# Nanobody edits against a DsrE family protein

The starting design was a 125-residue nanobody that sat against a largely acidic patch of a DsrE family protein from Halobacteriales.

Target sequence: MQVVFHHARREEAEHVLANVENLLGDDTVAVEDVAVVANADGVRTLTARSEHAIRVRTLREDDGVRFAACRNSLRSRDIEASALADGVETVPAGVGELARLQDDGYGYVKD

Starting design: QVQLVESGGGLVQAGGSLRLACIASGRYFSNKSMAWFRQAPGKEREFVAAIAGVSGTTYYGESVKGRFTISRDNAKNTVYLQMNRLKPEDTAVYFCAAAALERRNLYLPEEYNFWGQGTQVTVSS

In silico complex, binder last:
Amino acid sequence: MQVVFHHARREEAEHVLANVENLLGDDTVAVEDVAVVANADGVRTLTARSEHAIRVRTLREDDGVRFAACRNSLRSRDIEASALADGVETVPAGVGELARLQDDGYGYVKD
Amino acid sequence: QVQLVESGGGLVQAGGSLRLACIASGRYFSNKSMAWFRQAPGKEREFVAAIAGVSGTTYYGESVKGRFTISRDNAKNTVYLQMNRLKPEDTAVYFCAAAALERRNLYLPEEYNFWGQGTQVTVSS
């Protein structure tokens, strides 16, 4: 099973990250890949200064979760890619990555 | 931080038995696929055994099938390798490995995110 979490609304960050953690702790499903794709204001959750930065790092380093930020959303918010937390990837458009992953068979979870 | 600590290695006579243990730190242990690999001097790392996280399905390298048993105790965050009828060719450093997510090719070292330091097993003739 492969799952992508869409994170577009900054205020849903706690909910998105909790749902990722709930999925990882659910021993009724075999999860092969977990991605979080942020666009719009959701990209702010993935910055190094985010209140969630440590949680994002733990999920990435210890739990194998991939985080990607939309470059169009970063640009429109004047956020440099260097301001992202370590190991957070960028993609040209968040919706493009979401479409590509769903085409590859990922289940989509909205925030 | 996920850390894997092996124990139980040592010197044993051919035909003997040894039980390796690997204690994992971190969360979601029951969902992690766990494996043992070994490496003898001058040889490539060899797959020994794996146990899938969710399904609990076990897999064995051909050279150890029928002699070695992998098992896990989720309450203790521990994976075991019971090694019976040991042979001198089983002499190697044995490494515990863990994959944070489900993997299809559990015999491949690149599928694993975390590795222990290894424990030496020496089988004398």
């Amino acid at each position: 099973m492969q799952v992508v979490f869409h994170h577009a609304r900054r205020e849903e960050a706690e909910h998105v990250l909790a749902n990722v953690e709930n999925l990882l702790g659910d021993d009724t499903v075999a999860v092969e890949d977990v991605a979080v794709v942020a666009n719009a204001d959701g990209v702010r959750t993935l910055t190094a200064r985010s209140e969630h930065a440590i949680r994002v790092r733990t999920l990435r380093e210890d739990d194998g979760v991939r985080f990607a930020a939309c470059r169009n959303s970063l640009r429109s918010r004047d956020i440099e890619a260097s301001a992202l937390a370590d190991g957070v990837e960028t993609v040209p458009a968040g919706v493009g990555e979401l479409a590509r992953l769903q085409d590859d068979g990922y289940g989509y979870v909205k925030d | 931080q996920v850390q894997l600590v092996e124990s139980g290695g040592g010197l044993v006579q051919a035909g003997g038995s040894l039980r390796l243990a690997c204690i994992a730190s971190g969360r979601y242990f029951s969902n992690k696929s766990m494996a043992w690999f070994r490496q003898a001097p001058g040889k490539e790392r060899e797959f020994v055994a794996a146990i899938a996280g969710v399904s609990g399905t076990t897999y064995y390298g051909e050279s150890v099938k029928g002699r070695f048993t992998i098992s896990r105790d989720n309450a203790k965050n521990t994976v075991y390798l019971q090694m019976n009828r040991l042979k001198p060719e089983d002499t190697a450093v044995y490494f515990c490995a863990a994959a944070a997510l489900e993997r299809r090719n559990l015999y491949l070292p690149e599928e694993y995110n975390f590795w222990g330091q290894g424990t030496q097993v020496t089988v004398s003739s």

Numbering is sequential along each chain, not by an antibody scheme. In the binder's CDR1, Arg27 and Tyr28 spanned two target helices, while Asn31 reached the end of one. CDR2 touched the loop that followed, and CDR3 ran along target residues Ala30 to Asp33 and beside Asp62 to Gly64. All structures and binding effects here, however plausible, were computed rather than measured.

Trial 1. The edit was leucine 101 to glutamate, in CDR3, where the leucine lay against target Val31, Glu32, Asp33 and Gly64. The edited binder was predicted to grip the target far worse. It could not be placed reliably, possibly because the new carboxylate was repelled by its acidic neighbours.

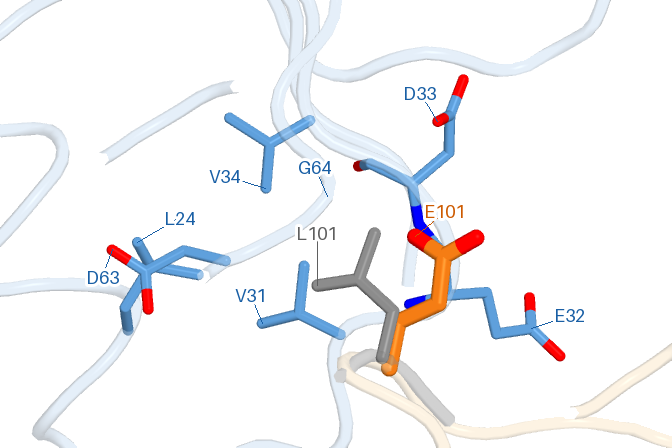
Leucine 101 (gray) to glutamate (orange), laid onto the earlier pose, with target residues including Val31, Glu32 and Asp33 in blue. Only one of the repeated predictions is pictured each time, with dashes for its possible hydrogen bonds; the discussion ignores those that don't recur across predictions.

Trial 2. The same leucine 101, beside target Val31 to Asp33 and Gly64, was changed to tyrosine. Against the working design, this lowered predicted affinity sharply. No dependable binding position emerged, and the ring may have been too bulky for the site.

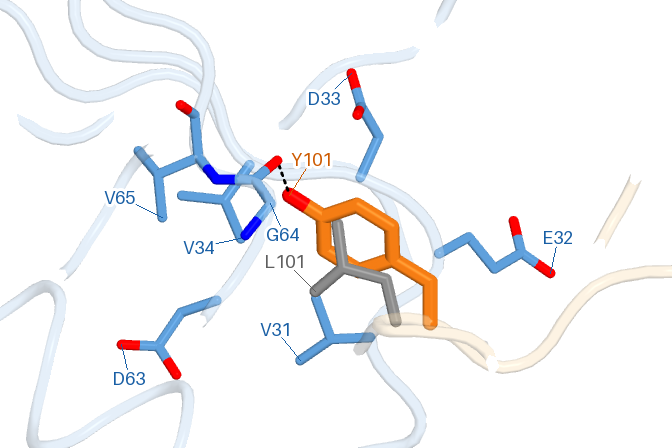
Leucine 101 to tyrosine, with target Val31, Glu32, Asp33 and Gly64.

Trial 3. Tyrosine 28 to leucine replaced a CDR1 ring that rested on target Leu24, Gly25 and Asp63. The computed call was that binding was far down. The binder's placement became uncertain, suggesting that leucine could not cover the surface between the helices as the flat ring had.

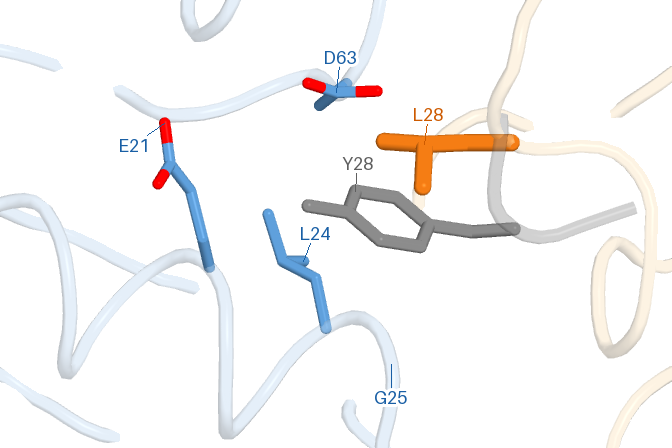
Tyrosine 28 to leucine, laid onto the earlier pose, with target Leu24, Gly25 and Asp63.

Trial 4. The edit was arginine 27 to leucine, in CDR1, where the arginine formed salt bridges with target Glu21 and Asp63. Modelled affinity decreased greatly. No trustworthy arrangement was found, probably because a neutral side chain could not link the acidic groups on the two helices.

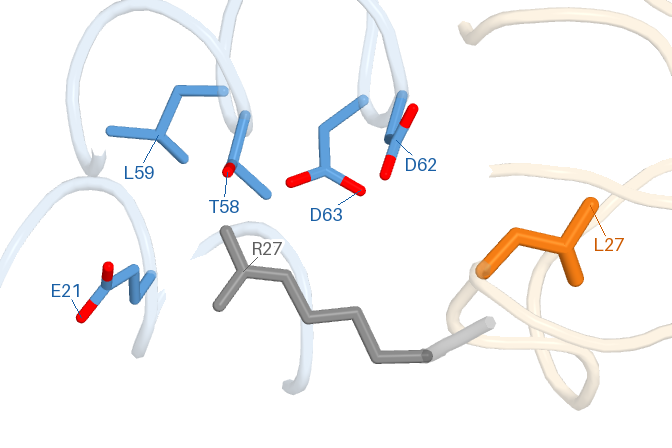
Arginine 27 to leucine, laid onto the earlier pose, with target Glu21 and Asp63.

Trial 5. Asparagine 31 to lysine altered a CDR1 residue that hydrogen-bonded to the backbone of target Leu24 and touched Asp27. Predicted binding was better than that of the working design, and the edit was carried forward. The lysine bonded to the backbones of target Leu23, Leu24, Asp26 and Val29. Binder Ser30 gained a hydrogen bond to target Asp27, though binder Val54 left target Val29. Helix ends expose carbonyl oxygens, which likely suited lysine's long reach and positive tip.

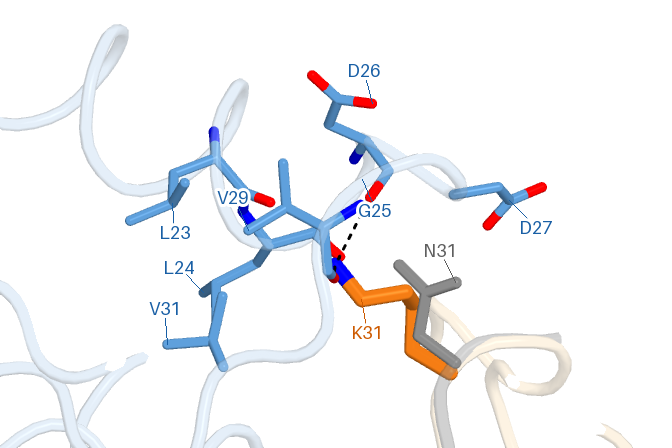
Asparagine 31 to lysine, with target Leu23, Leu24, Asp26 and Val29.

Trial 6. The edit was arginine 103 to tryptophan, at a CDR3 residue hydrogen-bonded to the backbone of target Glu32. This binder was expected to grip the target worse. The tryptophan found no lasting contact, and binder Lys31 lost its bond to target Leu23. Giving up a hydrogen bond and a positive charge near an acidic surface may have been the cost.

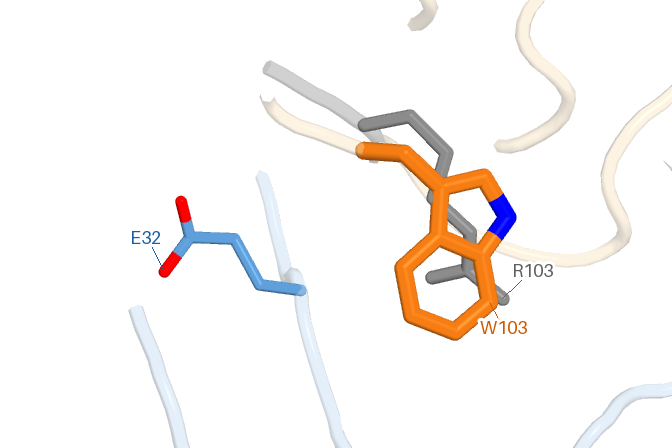
Arginine 103 to tryptophan, with target Glu32.

Trial 7. Valine 54 to phenylalanine enlarged a CDR2 residue that touched target Ala30. This kept predicted affinity about at baseline, and valine stayed. The ring reached target Thr28, Val29 and Ala30, while binder Glu102 lost touch with that alanine, so the changes may have cancelled.

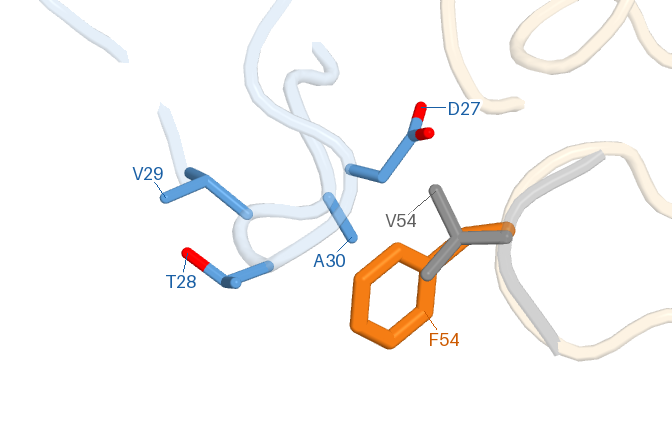
Valine 54 to phenylalanine, with target Thr28, Val29 and Ala30.

Trial 8. The edit was alanine 100 to proline, in CDR3, where the alanine sat against target Asp63. The prediction was that binding was up, and Pro100 joined Lys31 in the working design. Proline touched target Gly64 as well as Asp63, and binder Lys31 settled against target Leu24 and Val31. Proline restricts the backbone and may have held the loop in a shape suited to binding.

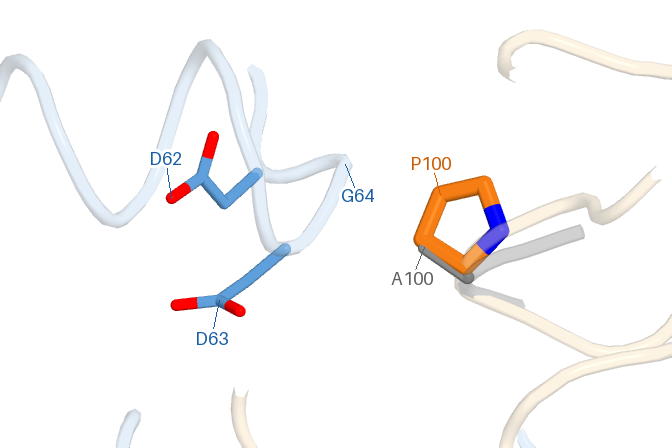
Alanine 100 to proline, with target Asp62, Asp63 and Gly64.

Trial 9. Arginine 27 to glycine removed the side chain that paired with target Glu21 and Asp63. Computed affinity decreased steeply from that of the working design. Glycine only grazed target Asp63, and binder Glu102 lost packing against target Ala30 and Val31. Together with the leucine result, this pointed to the salt bridges as an anchor.

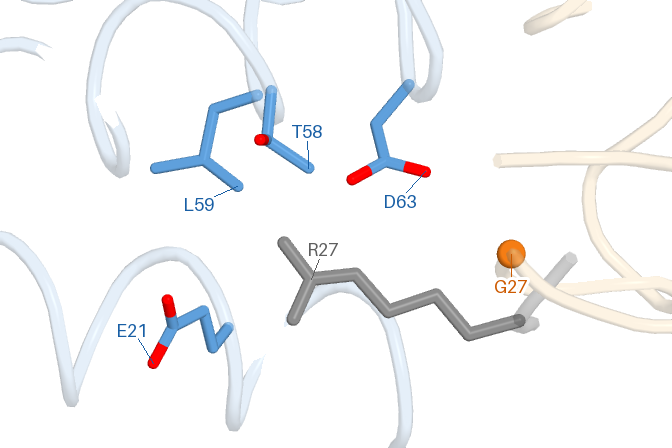
Arginine 27 to glycine, with target Glu21 and Asp63.

Trial 10. Leucine 101 to tyrosine was tried on the updated working design, where the leucine contacted target Glu32 and Asp33. Modelled binding was worse than that of the working design. The tyrosine touched more of the target, including Leu24 and Val34, and bonded to the Asp63 backbone. However, binder Lys31, Val54 and Glu102 each lost contact elsewhere, so fitting the ring probably disturbed the surrounding interface.

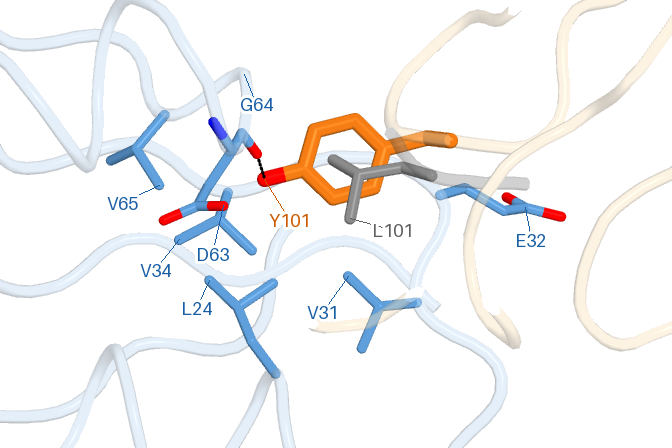
Leucine 101 to tyrosine, with target Leu24, Val34, Asp63 and Gly64.

Trial 11. The edit was proline 100 to isoleucine, next to target Asp63 and Gly64. The resulting binder was predicted to grip far worse. Isoleucine kept those contacts and added target Asp62, but binder Lys31 and Glu102 no longer nestled against target Val31. Loop shape seemed to matter more than added contact.

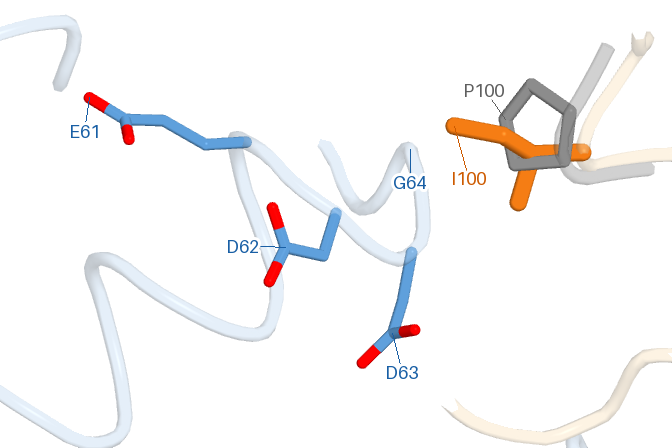
Proline 100 to isoleucine, with target Asp62, Asp63 and Gly64.

Trial 12. Arginine 104 to lysine changed a CDR3 residue that lay along target Glu32 and formed a salt bridge with it. This left expected affinity near baseline, and arginine stayed. Lysine preserved the salt bridge, suggesting that either positive side chain could serve.

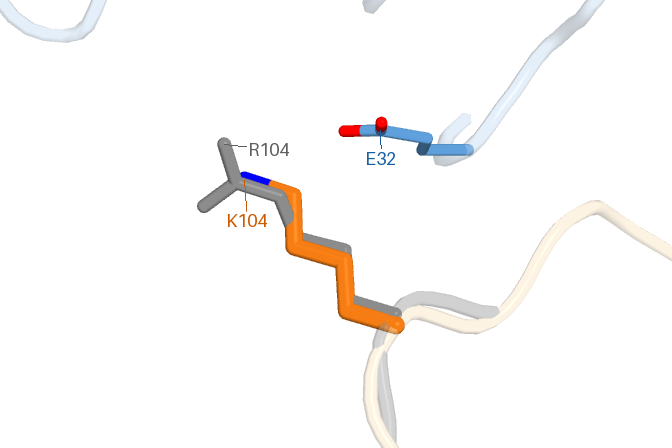
Arginine 104 to lysine, with target Glu32.

Trial 13. Lysine 31 to asparagine reverted the residue bonded to the backbones of target Leu23, Leu24, Asp26 and Val29. The computed call was that binding was down. Only the bond to target Leu24 survived, and binder Ser30 lost its bond to target Asp27. The shorter, neutral amide apparently could not engage the whole backbone turn.

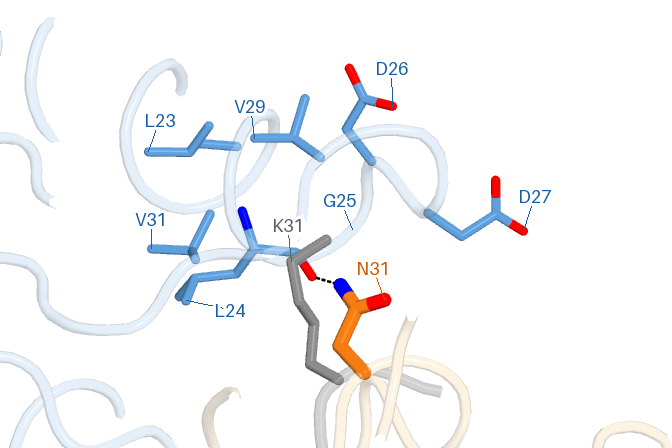
Lysine 31 to asparagine, with target Leu23, Leu24, Asp26 and Val29.

Trial 14. The edit was proline 100 to tyrosine, again at the contact with target Asp63 and Gly64. Predicted affinity decreased. Tyrosine spread over target Glu61 to Gly64 and bonded to the Glu61 backbone, while binder Val2 and Phe114 both came away from target Asp62. It probably crowded these neighbours while giving up proline's constraint.

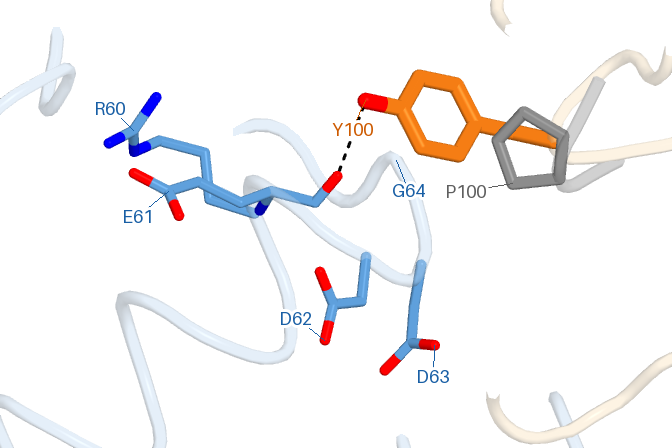
Proline 100 to tyrosine, with target Glu61, Asp62, Asp63 and Gly64.

Trial 15. Valine 54 to aspartate changed a side chain that by then touched target Asp27, Val29 and Ala30. Computed binding was worse than that of the working design. Aspartate bonded to the backbone of target Val31, but binder Glu102 lost its own backbone bond there. That exchange, or repulsion from target Asp27, may explain the decline.

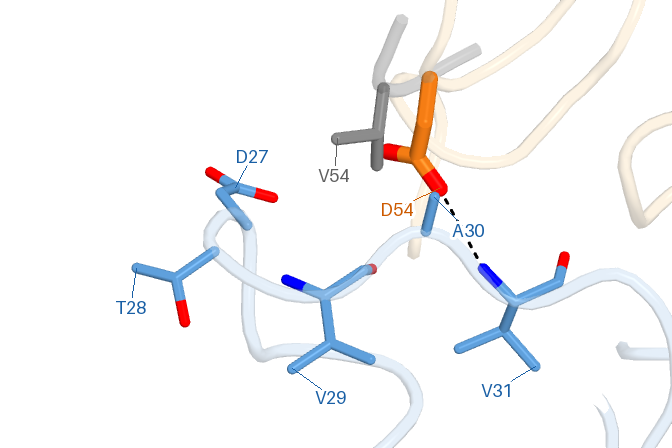
Valine 54 to aspartate, with target Asp27, Ala30 and Val31.

Trial 16. The edit was phenylalanine 114 to aspartate, at the end of CDR3, where the ring leaned on target Asp62. This binder was modelled as gripping the target worse. Aspartate made no stable contact, plausibly because it was short and shared the charge of target Asp62.

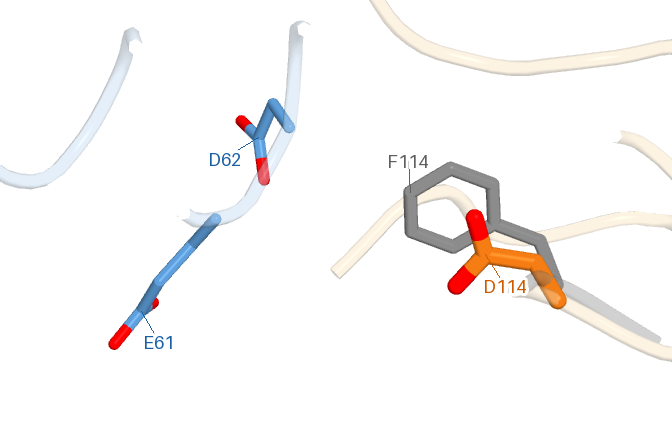
Phenylalanine 114 to aspartate, with target Glu61 and Asp62.

Trial 17. Phenylalanine 114 to methionine exchanged the ring beside target Asp62 for a flexible chain. Against the working design, this lowered predicted affinity greatly. Methionine held no steady contact, and although binder Asn113 gained a bond to the target's Glu61 backbone, binder Lys31 lost its bonds to target Leu23 and Val29. The ring may have helped set the binder's orientation.

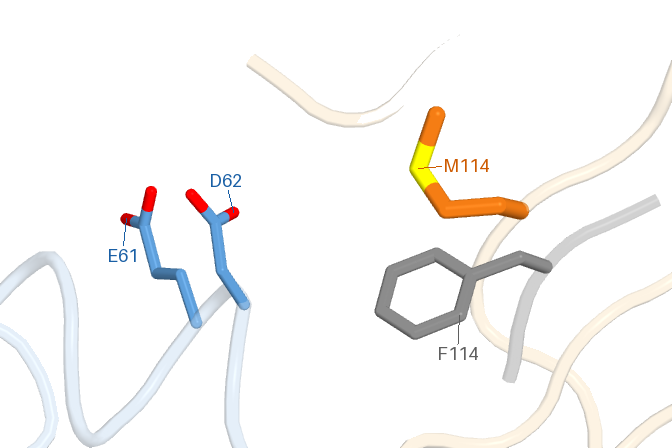
Phenylalanine 114 to methionine, with target Glu61 and Asp62.

Trial 18. Phenylalanine 114 to leucine put a branched side chain in place of the ring on target Asp62. The prediction was that binding was far down. Leucine also made no lasting contact, and binder Glu102 lost packing against target Val31. Ring shape seemed more important than hydrophobicity alone, though the contacts did not clearly explain why aspartate cost less.

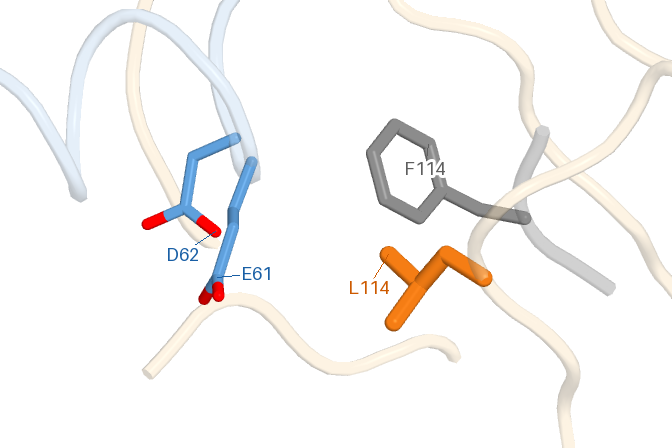
Phenylalanine 114 to leucine, with target Glu61 and Asp62.

The best design overall carried asparagine 31 to lysine and alanine 100 to proline. It was predicted to bind better than the starting design, with a confidently modelled interface.

Final design: QVQLVESGGGLVQAGGSLRLACIASGRYFSKKSMAWFRQAPGKEREFVAAIAGVSGTTYYGESVKGRFTISRDNAKNTVYLQMNRLKPEDTAVYFCAAAPLERRNLYLPEEYNFWGQGTQVTVSS

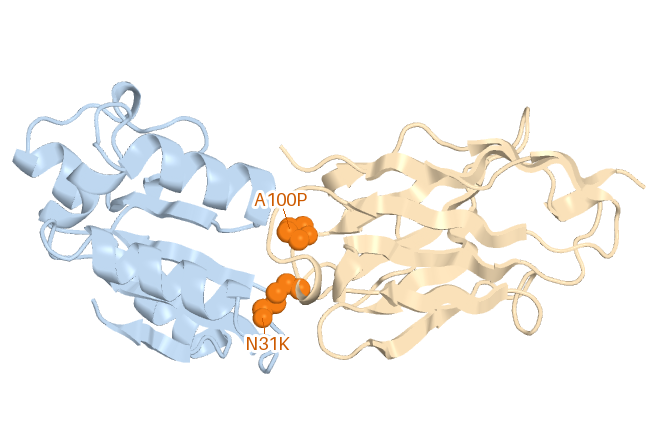
The final complex, with the target pale blue, the binder pale orange, and the binder's Lys31 and Pro100 side chains as orange spheres.

The predictions favored a binder with well-placed positive charge: arginine at 27 between target Glu21 and Asp63, lysine at 31 against the backbone at the helix end, and arginine or lysine at 104 for target Glu32. Arginine was also preferred to tryptophan at binder position 103, although its contact was absent from the final model. For shape, they favored aromatic rings at binder positions 28 and 114, proline at 100, leucine at 101, and valine or phenylalanine at 54. They disfavored acidic residues at 54, 101 and 114, nonaromatic replacements for the rings, and bulkier side chains at 100 and 101, even when those touched more of the target.